Researcher: The target is a WD40 repeat protein from Cyanophyceae.

Target sequence: MHGRLLNQQMPKEIQALLAQIKQRTTIPWLCALTFSLTPPGGRLLRTFKGHSDWVKTVAVTPNGQQVISASRDNTLKIWNLATGEELFTLKGHSDWINAVAVTPNGQQVISASDDNTLKVWSLATGEELFTFKGHSHWVNAVTINPNGQQVISASRDNTLKVWNLATGEELFTLKGHSDSVNAIAITPNGQQVISASSGKTLKVWNLVTVEELFTIKGHSSLVHAVAVIPNGQQVISASSDKTLKVWNLATREELFTLKGHSSSVNAVTVTPNEQQVISASNDSTLKVWNLATRKVIATFTGEGSIYCCAVAPDRMTIVAGEESGRVHFLRLEGMREESGEK

Starting minibinder: MKPIPVYIFAKGDLKAEALVEMDSDGKISGEVNLLNSDPYSEIKFTEELVKDIISRITPEQIEELKAGKAPLVKDKDGNTFRVKAEKVDDQ

The predicted pose of the binder on its target:
């Protein structure tokens, strides 16, 4: 009578121990929600089915009930967040998958691949609905306009493309980067896109006028990821230079740098309440930063490079994917209760 | 044999491109294009390193590359690299 409790639910005895530890500390810490033990004497217990190659990207549905992971095994997987149960495996891409995005209504997933396409999938049925073709090289990133009507993609062909989600039509192409476009983020009002490039820069684009607005320089190596803070006024970028940088969009100034990773930073996300930054790195760690104090407040160490992270709407559940093909479901514990502000 | 364009990765990052050829004796060689230098890279990529990686690609791995797989290849020092063929739409 053992494997099920170890893999799906924390036993009551462990829950009591963790509650006791939480009461004795004033510093936030991470614990695994899905029970995964490394016993004294050195064996990692198998805890979850995962991908057979690197997990490159993860996303959480807007209602917080499902996780999407995608991998260099050319598949997506849909998971129940609460139980860790795999619900679907989505096959159709003929090459590595680099990014996924979930529509604001939670009904569809868009995936981006080294097969030069994006694909749209039904979350309810797991069926592939259609394919966006037009990029001439790997599609590295995808995001969706908050109104749910447009898809934005970024590619190693040095462009971004904007697509009508309902019709599948390519609407326009954003040209200006001199190297691969690795990541994109969109402001909450849907009017601006920020793109990150292997050329060490970010660019800001106006989606309404279809114009490049300006370029942000400051990283000393490739920029792998970008996130917009939910208020829409700051951007966080992650780089091979081992840092994250926070930028003011209006003034174009670097506000500060987050230092602490010992290798390339692959991913960044911000909690919905704007109080924490979460970063994933080739140093095998995921770090949680207090944005106001600019300090690391929790660290999780995986077995290999961590390539992606997402935070659930509850602000406390973190999903991360790593080199091993594992998907980690983590919970941030010990945080001060938010006052109930918006 | 037509040359196979390949990409060479270290720790998830694209580091080099090469055109890989196999002669009539099965010997693997190729032209090398080093990509942007990253001073933070753990392994310094040189033309000599890439040629060593390419030379260690086996004929079986060439078939894997043609089939869309991305085999792992070790250099002379035991470091591991992912090698991936560029997909060609029309041939």
């Amino acid at each position: 009578m053992h494997g099920r409790l170890l893999n799906q639910q924390m036993p009551k005895e462990i829950q009591a121990l963790l509650a006791q530890i939480k009461q004795r500390t004033t510093i936030p810490w991470l614990c695994a929600l899905t029970f995964s033990l490394t016993p004294p004497g050195g064996r990692l217990l198998r805890t979850f089915k995962g991908h057979s190659d690197w997990v490159k990207t993860v996303a959480v549905t807007p209602n917080g009930q499902q996780v999407i992971s995608a991998s260099r095994d050319n598949t997506l997987k849909i998971w129940n967040l609460a139980t860790g149960e795999e619900l679907f495996t989505l096959k159709g891409h003929s090459d590595w998958i680099n990014a996924v995005a979930v529509t604001p209504n939670g009904q569809q997933v868009i995936s981006a691949s080294d097969d030069n396409t994006l694909k749209v999938w039904s979350l309810a049925t797991g069926e592939e609905l259609f394919t966006f073709k037009g990029h001439s090289h790997w599609v590295n990133a995808v995001t969706i306009n908050p109104n749910g009507q447009q898809v934005i993609s970024a590619s190693r062909d040095n462009t971004l493309k904007v697509w009508n989600l309902a019709t599948g039509e390519e609407l326009f192409t954003l040209k200006g980067h001199s190297d691969s476009v690795n990541a994109i983020a969109i402001t909450p009002n849907g009017q601006q896109v920020i793109s990150a490039s292997s050329g060490k820069t970010l660019k800001v684009w106006n989606l309404v006028t279809v114009e490049e607005l300006f370029t942000i320089k400051g990283h000393s190596s490739l920029v792998h990821a970008v996130a917009v803070i939910p208020n829409g006024q700051q951007v966080i970028s992650a780089s091979s230079d081992k840092t994250l940088k926070v930028w003011n969009l209006a003034t174009r100034e670097e506000l500060f740098t987050l230092k602490g990773h010992s290798s390339s930073v692959n991913a960044v996300t911000v909690t919905p309440n704007e109080q924490q930054v979460i970063s994933a790195s080739n140093d095998s760690t995921l770090k949680v930063w207090n944005l106001a104090t600019r300090k690391v407040i929790a660290t999780f160490t995986g077995e290999g490079s961590i390539y992606c992270c997402a935070v659930a709407p509850d602000r406390m559940t973190i999903v991360a994917g790593e080199e091993s093909g594992r998907v980690h479901f983590l919970r941030l514990e010990g945080m001060r209760e938010e006052s109930g502000e918006k | 044999m037509k040359p196979i364009p390949v990409y060479i990765f270290a720790k998830g990052d694209l580091k080099a491109e090469a055109l890989v050829e196999m002669d009539s004796d099965g010997k693997i060689s190729g032209e090398v294009n080093l990509l942007n230098s990253d001073p933070y890279s753990e392994i310094k990529f040189t033309e000599e390193l890439v040629k060593d990686i390419i030379s260690r690609i086996t004929p079986e791995q060439i078939e894997e590359l043609k089939a869309g797989k991305a085999p792992l290849v070790k250099d002379k020092d035991g470091n591991t690299f992912r090698v991936k063929a560029e997909k060609v739409d029309d041939q």

No experiment stands behind these structures or binding outcomes; all are predictions.

The first round pairs F9L, in the binder's first strand, with K87E, in a loop. What happens?

Modeller: Predicted affinity is far lower, so the starting sequence remains the working design. Phe9 lay against the target's Trp96 and Trp138, and Lys87 hydrogen-bonded to the backbone of target Ser94. The variant cannot be placed reliably. Losing an aromatic ring or reversing a charge could each be responsible.

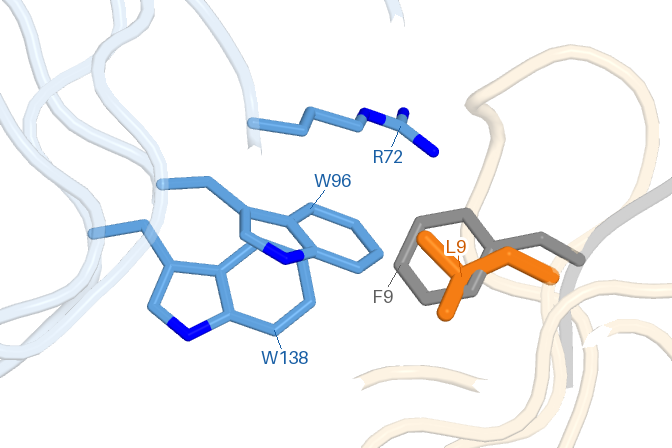
F9L beside target Arg72, Trp96 and Trp138, with the old side chain gray, the new one orange and target residues blue. Each close-up shows one of several predicted models, with close polar atoms joined by dashes; the text counts only contacts that most of the models share.

Researcher: What about N36H, in a binder loop?

Modeller: That is a predicted loss, and we drop it. Asn36 hydrogen-bonded to the target's Asp179, while histidine finds no lasting partner. Binder Asp38 and Tyr40 also lose their hydrogen bonds to target Ser221 and Ser220, though binder Asp13 gains one to Asn282. The small amide may help position this whole loop.

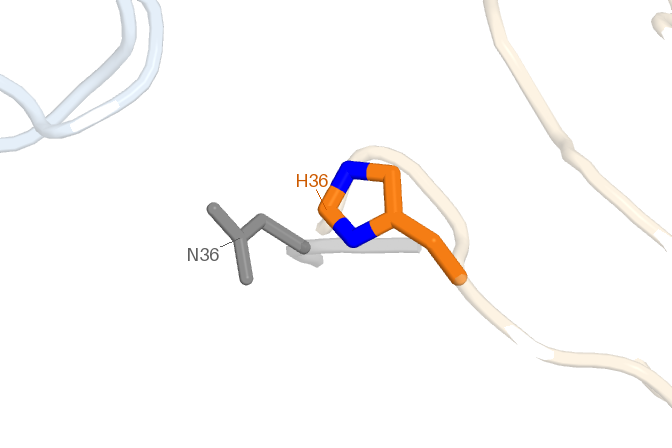
N36H, with the old binder laid onto the new pose and no target residue near enough to draw.

Researcher: And A16P, in the loop after the first strand?

Modeller: Predicted affinity is higher, and Pro16 enters the working design. Alanine had no consistent contact, but proline rests against the target's Trp138 and Arg156. Binder Glu17 gives up its salt bridge to Arg156, binder Tyr7 settles against His137, and the backbone bond to Asn282 passes from binder Lys11 to Gly12, which also reaches target Tyr307. Proline probably adds nonpolar surface while stiffening the loop.

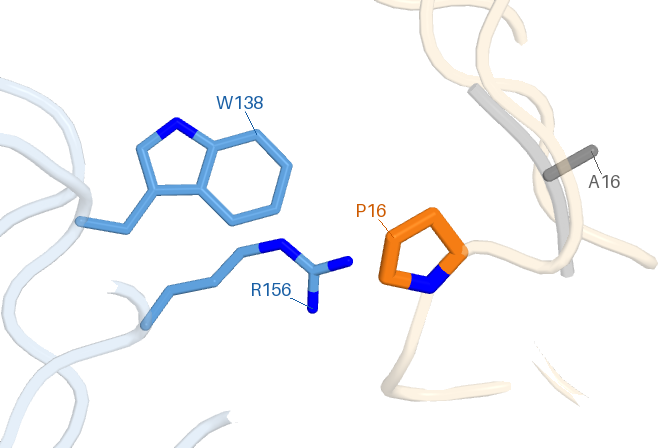
A16P with target Trp138 and Arg156, the old binder laid onto the new pose.

Researcher: How does K84R, in the binder's fourth strand, fare?

Modeller: It lowers predicted affinity, so lysine stays. Both side chains form salt bridges with the target's Asp95 and Asp114 and lie against Trp96 and Trp138. The contacts don't explain the difference, although arginine's broader tip may fit less comfortably.

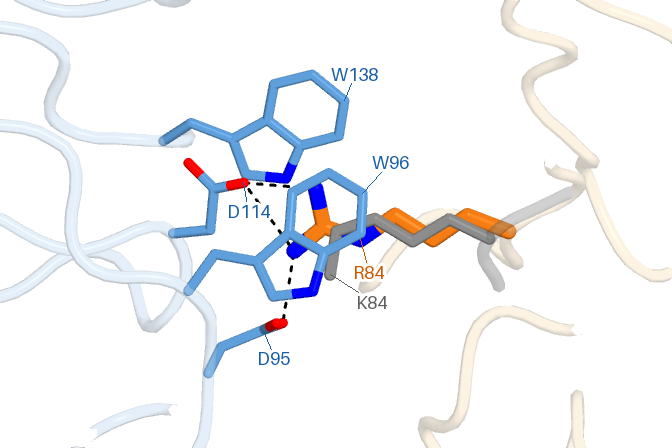
K84R among target Asp95, Trp96, Asp114 and Trp138.

Researcher: Back in the first strand, what does F9V do?

Modeller: It brings a large predicted loss, and we keep Phe9. The phenyl ring touched the target's Trp96 and Trp138, whereas with valine no dependable binding arrangement emerges. This swap stands alone, which suggests that a short hydrophobic side chain cannot replace the ring between those tryptophans.

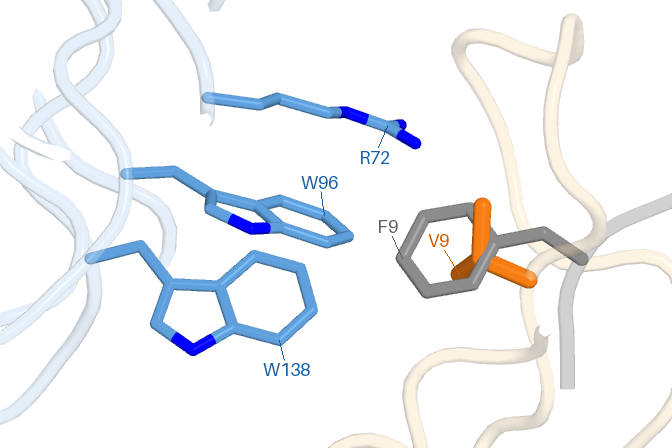
F9V near target Arg72, Trp96 and Trp138.

Researcher: Suppose Y7F, on that same strand, comes with K87A?

Modeller: Predicted affinity falls, and neither is kept. Phe7 still lies against the target's His137 and Trp138 and now meets Arg156, which binder Pro16 leaves. Without the hydroxyl, though, it cannot make tyrosine's hydrogen bond to His137. Ala87 loses the bond to target Ser94 and only grazes Asp95 and Asp114. Either missing bond could matter.

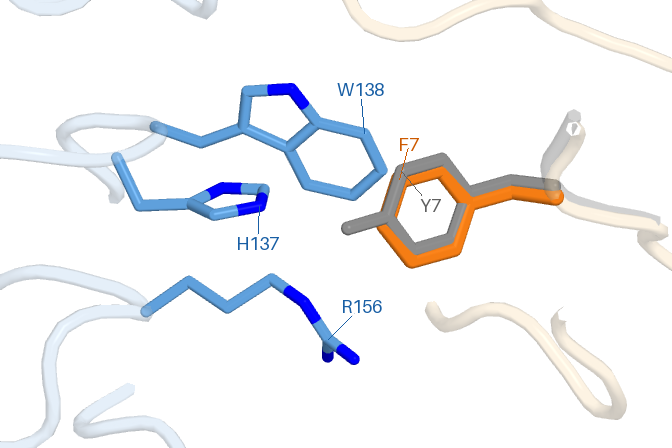
Y7F with target His137, Trp138 and Arg156.

Researcher: What comes of K15Q, in the loop beside Pro16?

Modeller: A predicted gain, which carries Gln15 into the working design. Like lysine, glutamine hydrogen-bonds to the target's Asn182 and sits against Leu222, but it also bonds to Arg156. A neutral amide can accept a hydrogen bond from arginine, which lysine's positive charge would repel, and that plausibly explains the gain. Binder Lys87 also picks up a salt bridge to target Asp95.

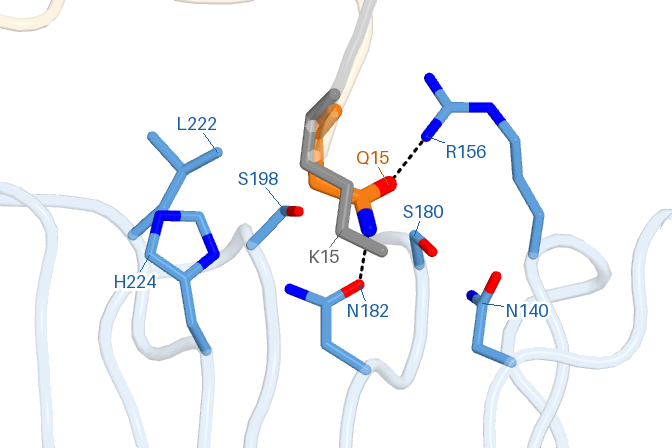
K15Q amid target Asn140, Arg156, Ser180, Asn182, Ser198, Leu222 and His224.

Researcher: How about Y7R in the first strand?

Modeller: Predicted affinity drops sharply, so Tyr7 stays. Arginine forms a salt bridge with the target's Asp114 and still touches Trp138, but abandons His137. Other contacts go too: binder Phe9 with Trp138, Gly12 with Tyr307, and Gln15 with Arg156. The new charge pair apparently cannot make up for that disruption.

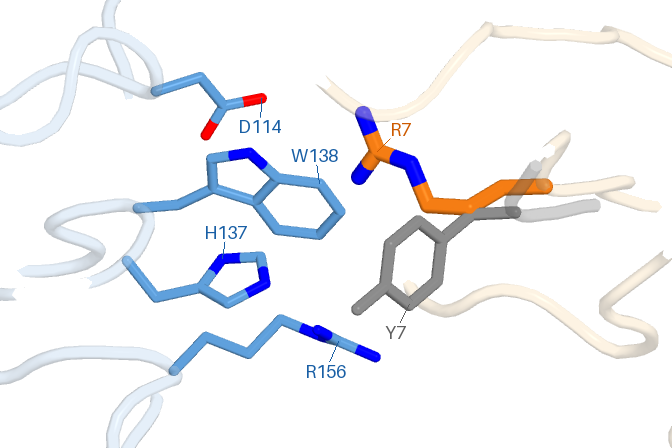
Y7R with target Asp114, His137, Trp138 and Arg156.

Researcher: And Y7A together with the loop swap Q15F?

Modeller: The pair gives a large predicted loss and is discarded. Ala7 retains only the target's Trp138, losing His137. Phe15 lies against target Asn182 and His224 but cannot make glutamine's hydrogen bonds to Arg156 and Asn182. Binder Leu14 gains a backbone bond to Arg72, while Gly12 loses its bond to Tyr307. With both positions changed, the cost cannot be divided.

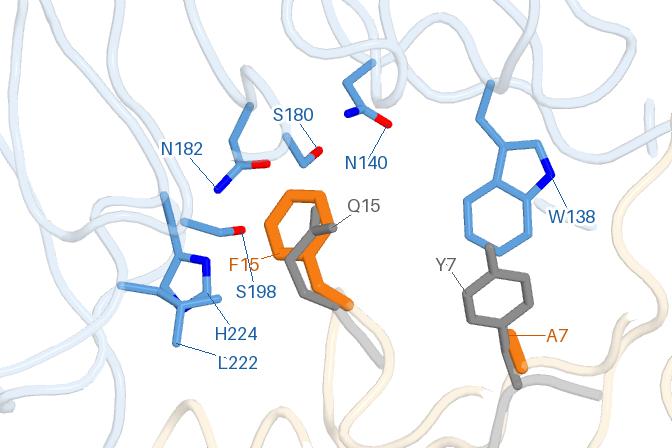
Q15F and Y7A with target Trp138, Asn140, Ser180, Asn182, Ser198, Leu222 and His224.

Researcher: What does an acid do at that strand position, with Y7E?

Modeller: Predicted affinity is much lower, and the working design is unchanged. Tyrosine's contacts with the target's His137 and Trp138 give way to a complex too uncertain to read. Glutamate has no ring to offer them, and its charge may be unwelcome near target Asp114.

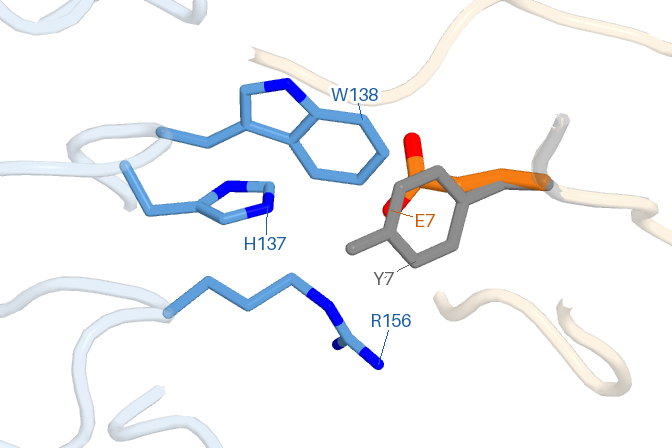
Y7E, laid onto the earlier design's pose, with target His137, Trp138 and Arg156.

Researcher: What follows from K84E in the fourth strand?

Modeller: A steep predicted loss, so we retain Lys84. It paired with the target's Asp95 and Asp114, and the variant has no trustworthy placement. Glutamate would face those acids with a negative charge of its own, making repulsion the likely cause.

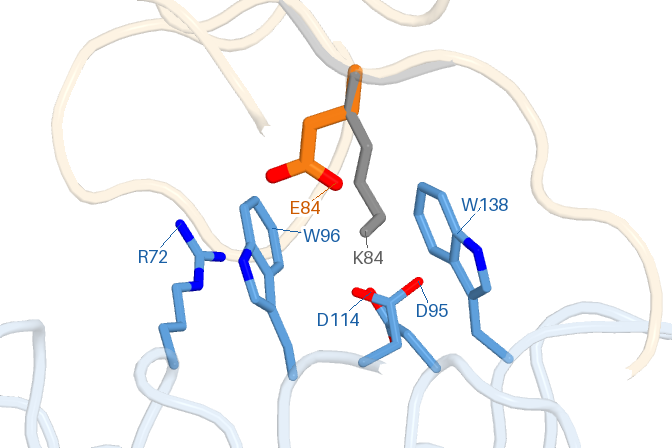
K84E, laid onto the earlier design's pose, with target Arg72, Asp95, Trp96, Asp114 and Trp138.

Researcher: Take the loop swaps Q15W and D38E together. How do they compare?

Modeller: Predicted affinity is lower, and both are set aside. Trp15 touches the target's Asn140, Asn182 and Leu222 and hydrogen-bonds to His224, but glutamine's bonds to Arg156 and Asn182 disappear. The longer Glu38 loses aspartate's bond to target Ser221, and binder Tyr40 shifts from Ser220 and Ser221 toward Ser240. Binder Leu14 again bonds to Arg72. Either disturbed polar network could account for the loss.

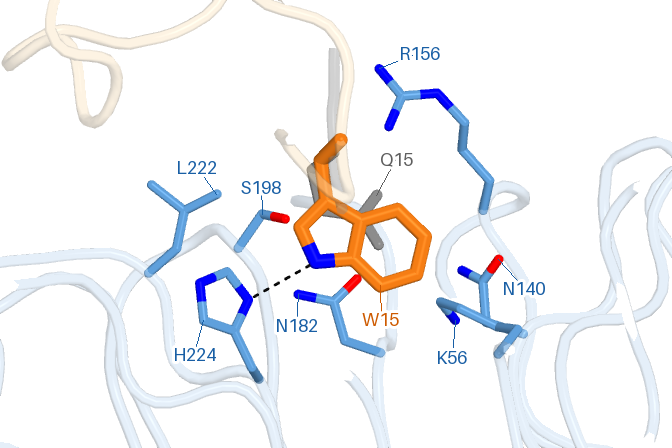
Q15W among target Lys56, Asn140, Arg156, Asn182, Ser198, Leu222 and His224.

Researcher: And G12L, in the loop following the first strand?

Modeller: Predicted affinity is essentially unchanged, so the working design keeps glycine. Gly12 made backbone hydrogen bonds to the target's Asn282 and Tyr307. Leucine preserves the Tyr307 bond and trades the other for side-chain contact with Asn282. There seems to be room for bulk here, and the exchange looks about even.

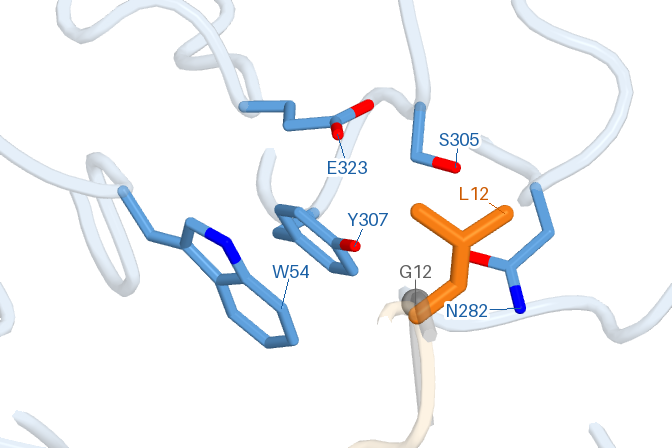
G12L near target Trp54, Asn282, Ser305, Tyr307 and Glu323.

Researcher: What happens with F9K in the first strand?

Modeller: The predicted loss is large, and Phe9 stays. Lysine gives up the contacts with the target's Trp96 and Trp138 and puts a positive charge near Arg72, while binder Gly12 loses its bond to Tyr307. Repulsion may contribute, but uncharged valine also fared badly, so the missing ring is the likelier common cause.

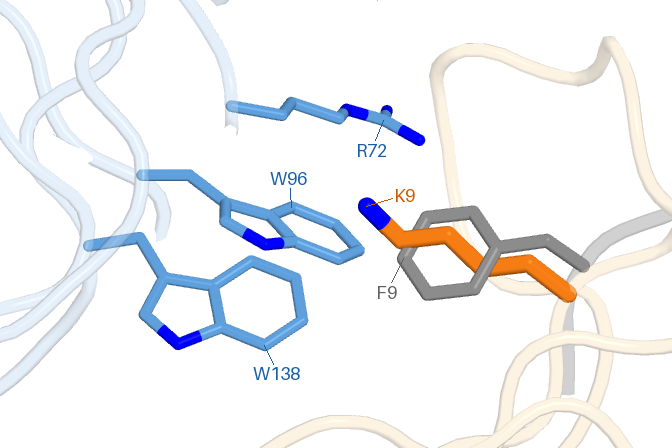
F9K with target Arg72, Trp96 and Trp138.

Researcher: How does the loop swap K87R turn out?

Modeller: There is no appreciable change in predicted affinity, and lysine remains. Lys87 bonded to the backbone of the target's Ser94 and formed a salt bridge with Asp95. Arginine still bonds to Ser94 but leaves Asp95 to lie against Asp115. This acidic patch appears to accept either positive side chain, unlike the site around binder Lys84.

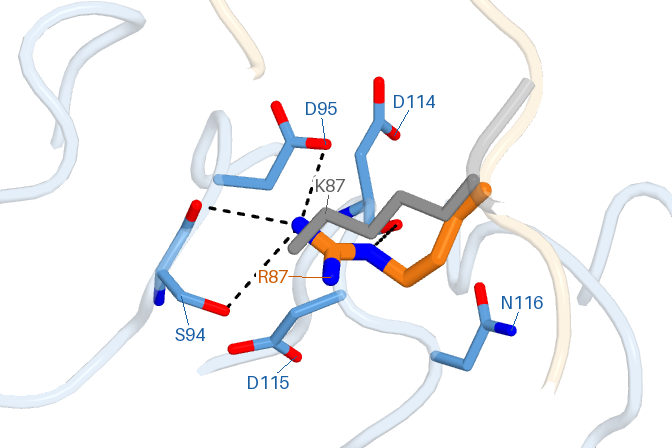
K87R beside target Ser94, Asp95, Asp114, Asp115 and Asn116.

Researcher: What about Y7L in the first strand with L35Q in a loop?

Modeller: Predicted affinity ends up far lower, and neither goes forward. Leu7 keeps the target's Trp138 but loses His137. Leu35 only brushed target Arg156, and glutamine finds no regular partner. Binder Gln15 and Lys84 also sit less snugly against Asn182 and Asp114, respectively. Earlier rounds make the loss of tyrosine the natural suspect, but L35Q is not tested separately.

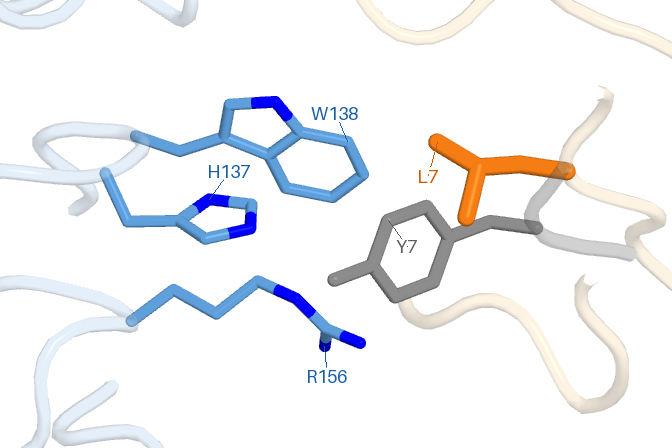
Y7L with target His137, Trp138 and Arg156.

Researcher: And the neighbouring loop swaps G12K and D13G?

Modeller: Together they give a predicted gain and join the working design. Lys12 keeps the backbone bond to the target's Asn282 and adds side-chain contact there, though the Tyr307 bond goes. Gly13, like the aspartate before it, only skims target Trp54 and Arg72, and binder Tyr40 gains contact with Ser240. Glycine may let the loop adjust, but these modest changes don't clearly explain the gain or assign it to either swap.

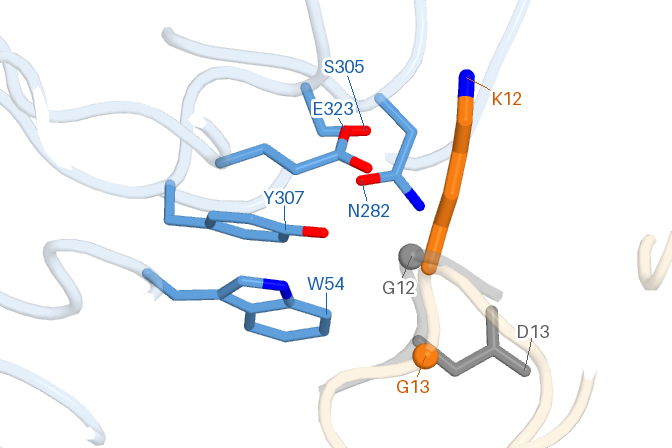
G12K and D13G with target Trp54, Asn282, Ser305, Tyr307 and Glu323.

Researcher: Which design is best overall?

Modeller: The one carrying G12K, D13G, K15Q and A16P, all in one loop. Its predicted affinity is far higher than the starting design's, and its interface is modelled with confidence.

Final sequence: MKPIPVYIFAKKGLQPEALVEMDSDGKISGEVNLLNSDPYSEIKFTEELVKDIISRITPEQIEELKAGKAPLVKDKDGNTFRVKAEKVDDQ

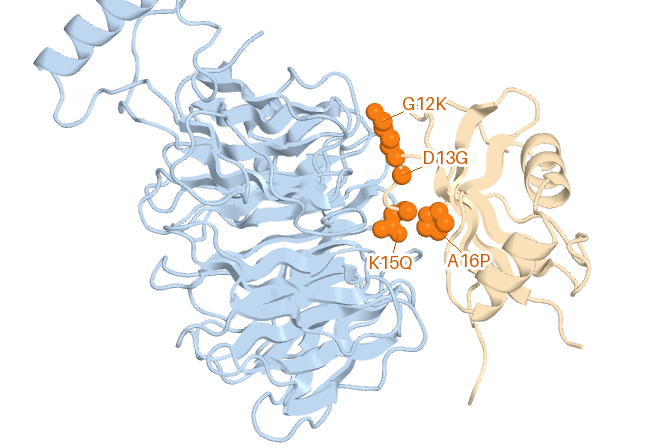
The whole final complex, with the target pale blue, the binder pale orange and side chains that differ from the start as orange spheres.

Researcher: So what does this target want from a binder?

Modeller: The predictions favor aromatic rings against the target's Trp96 and Trp138. That means Phe9, along with Tyr7, which also hydrogen-bonds to target His137. Beside them they favor Lys84, whose charge meets target Asp95 and Asp114. Binder Arg82 adds a salt bridge to Asp53, though no round tests it.

In the following loop, they favor Pro16 against the target's Trp138 and Arg156, and a neutral amide, Gln15, bonding to Arg156 and Asn182. Lys12 and Gly13 are supported only as a pair. Binder Leu14, also untested, lies against target Lys56, His224, Asn266 and Tyr307. Farther along, the modelled interface uses short polar side chains, Asn36 for target Asp179 and Asp38 for Ser221 and Ser240, with binder Tyr40 bonding to Ser220.

The predictions disfavor small or charged replacements at binder positions 7 and 9, histidine at 36, and arginine or especially glutamate at 84. Large aromatics at 15 also look unpromising, though they appear only alongside other swaps. Binder positions 12 and 87 seem more forgiving, accepting leucine and arginine, respectively, with little change in predicted affinity.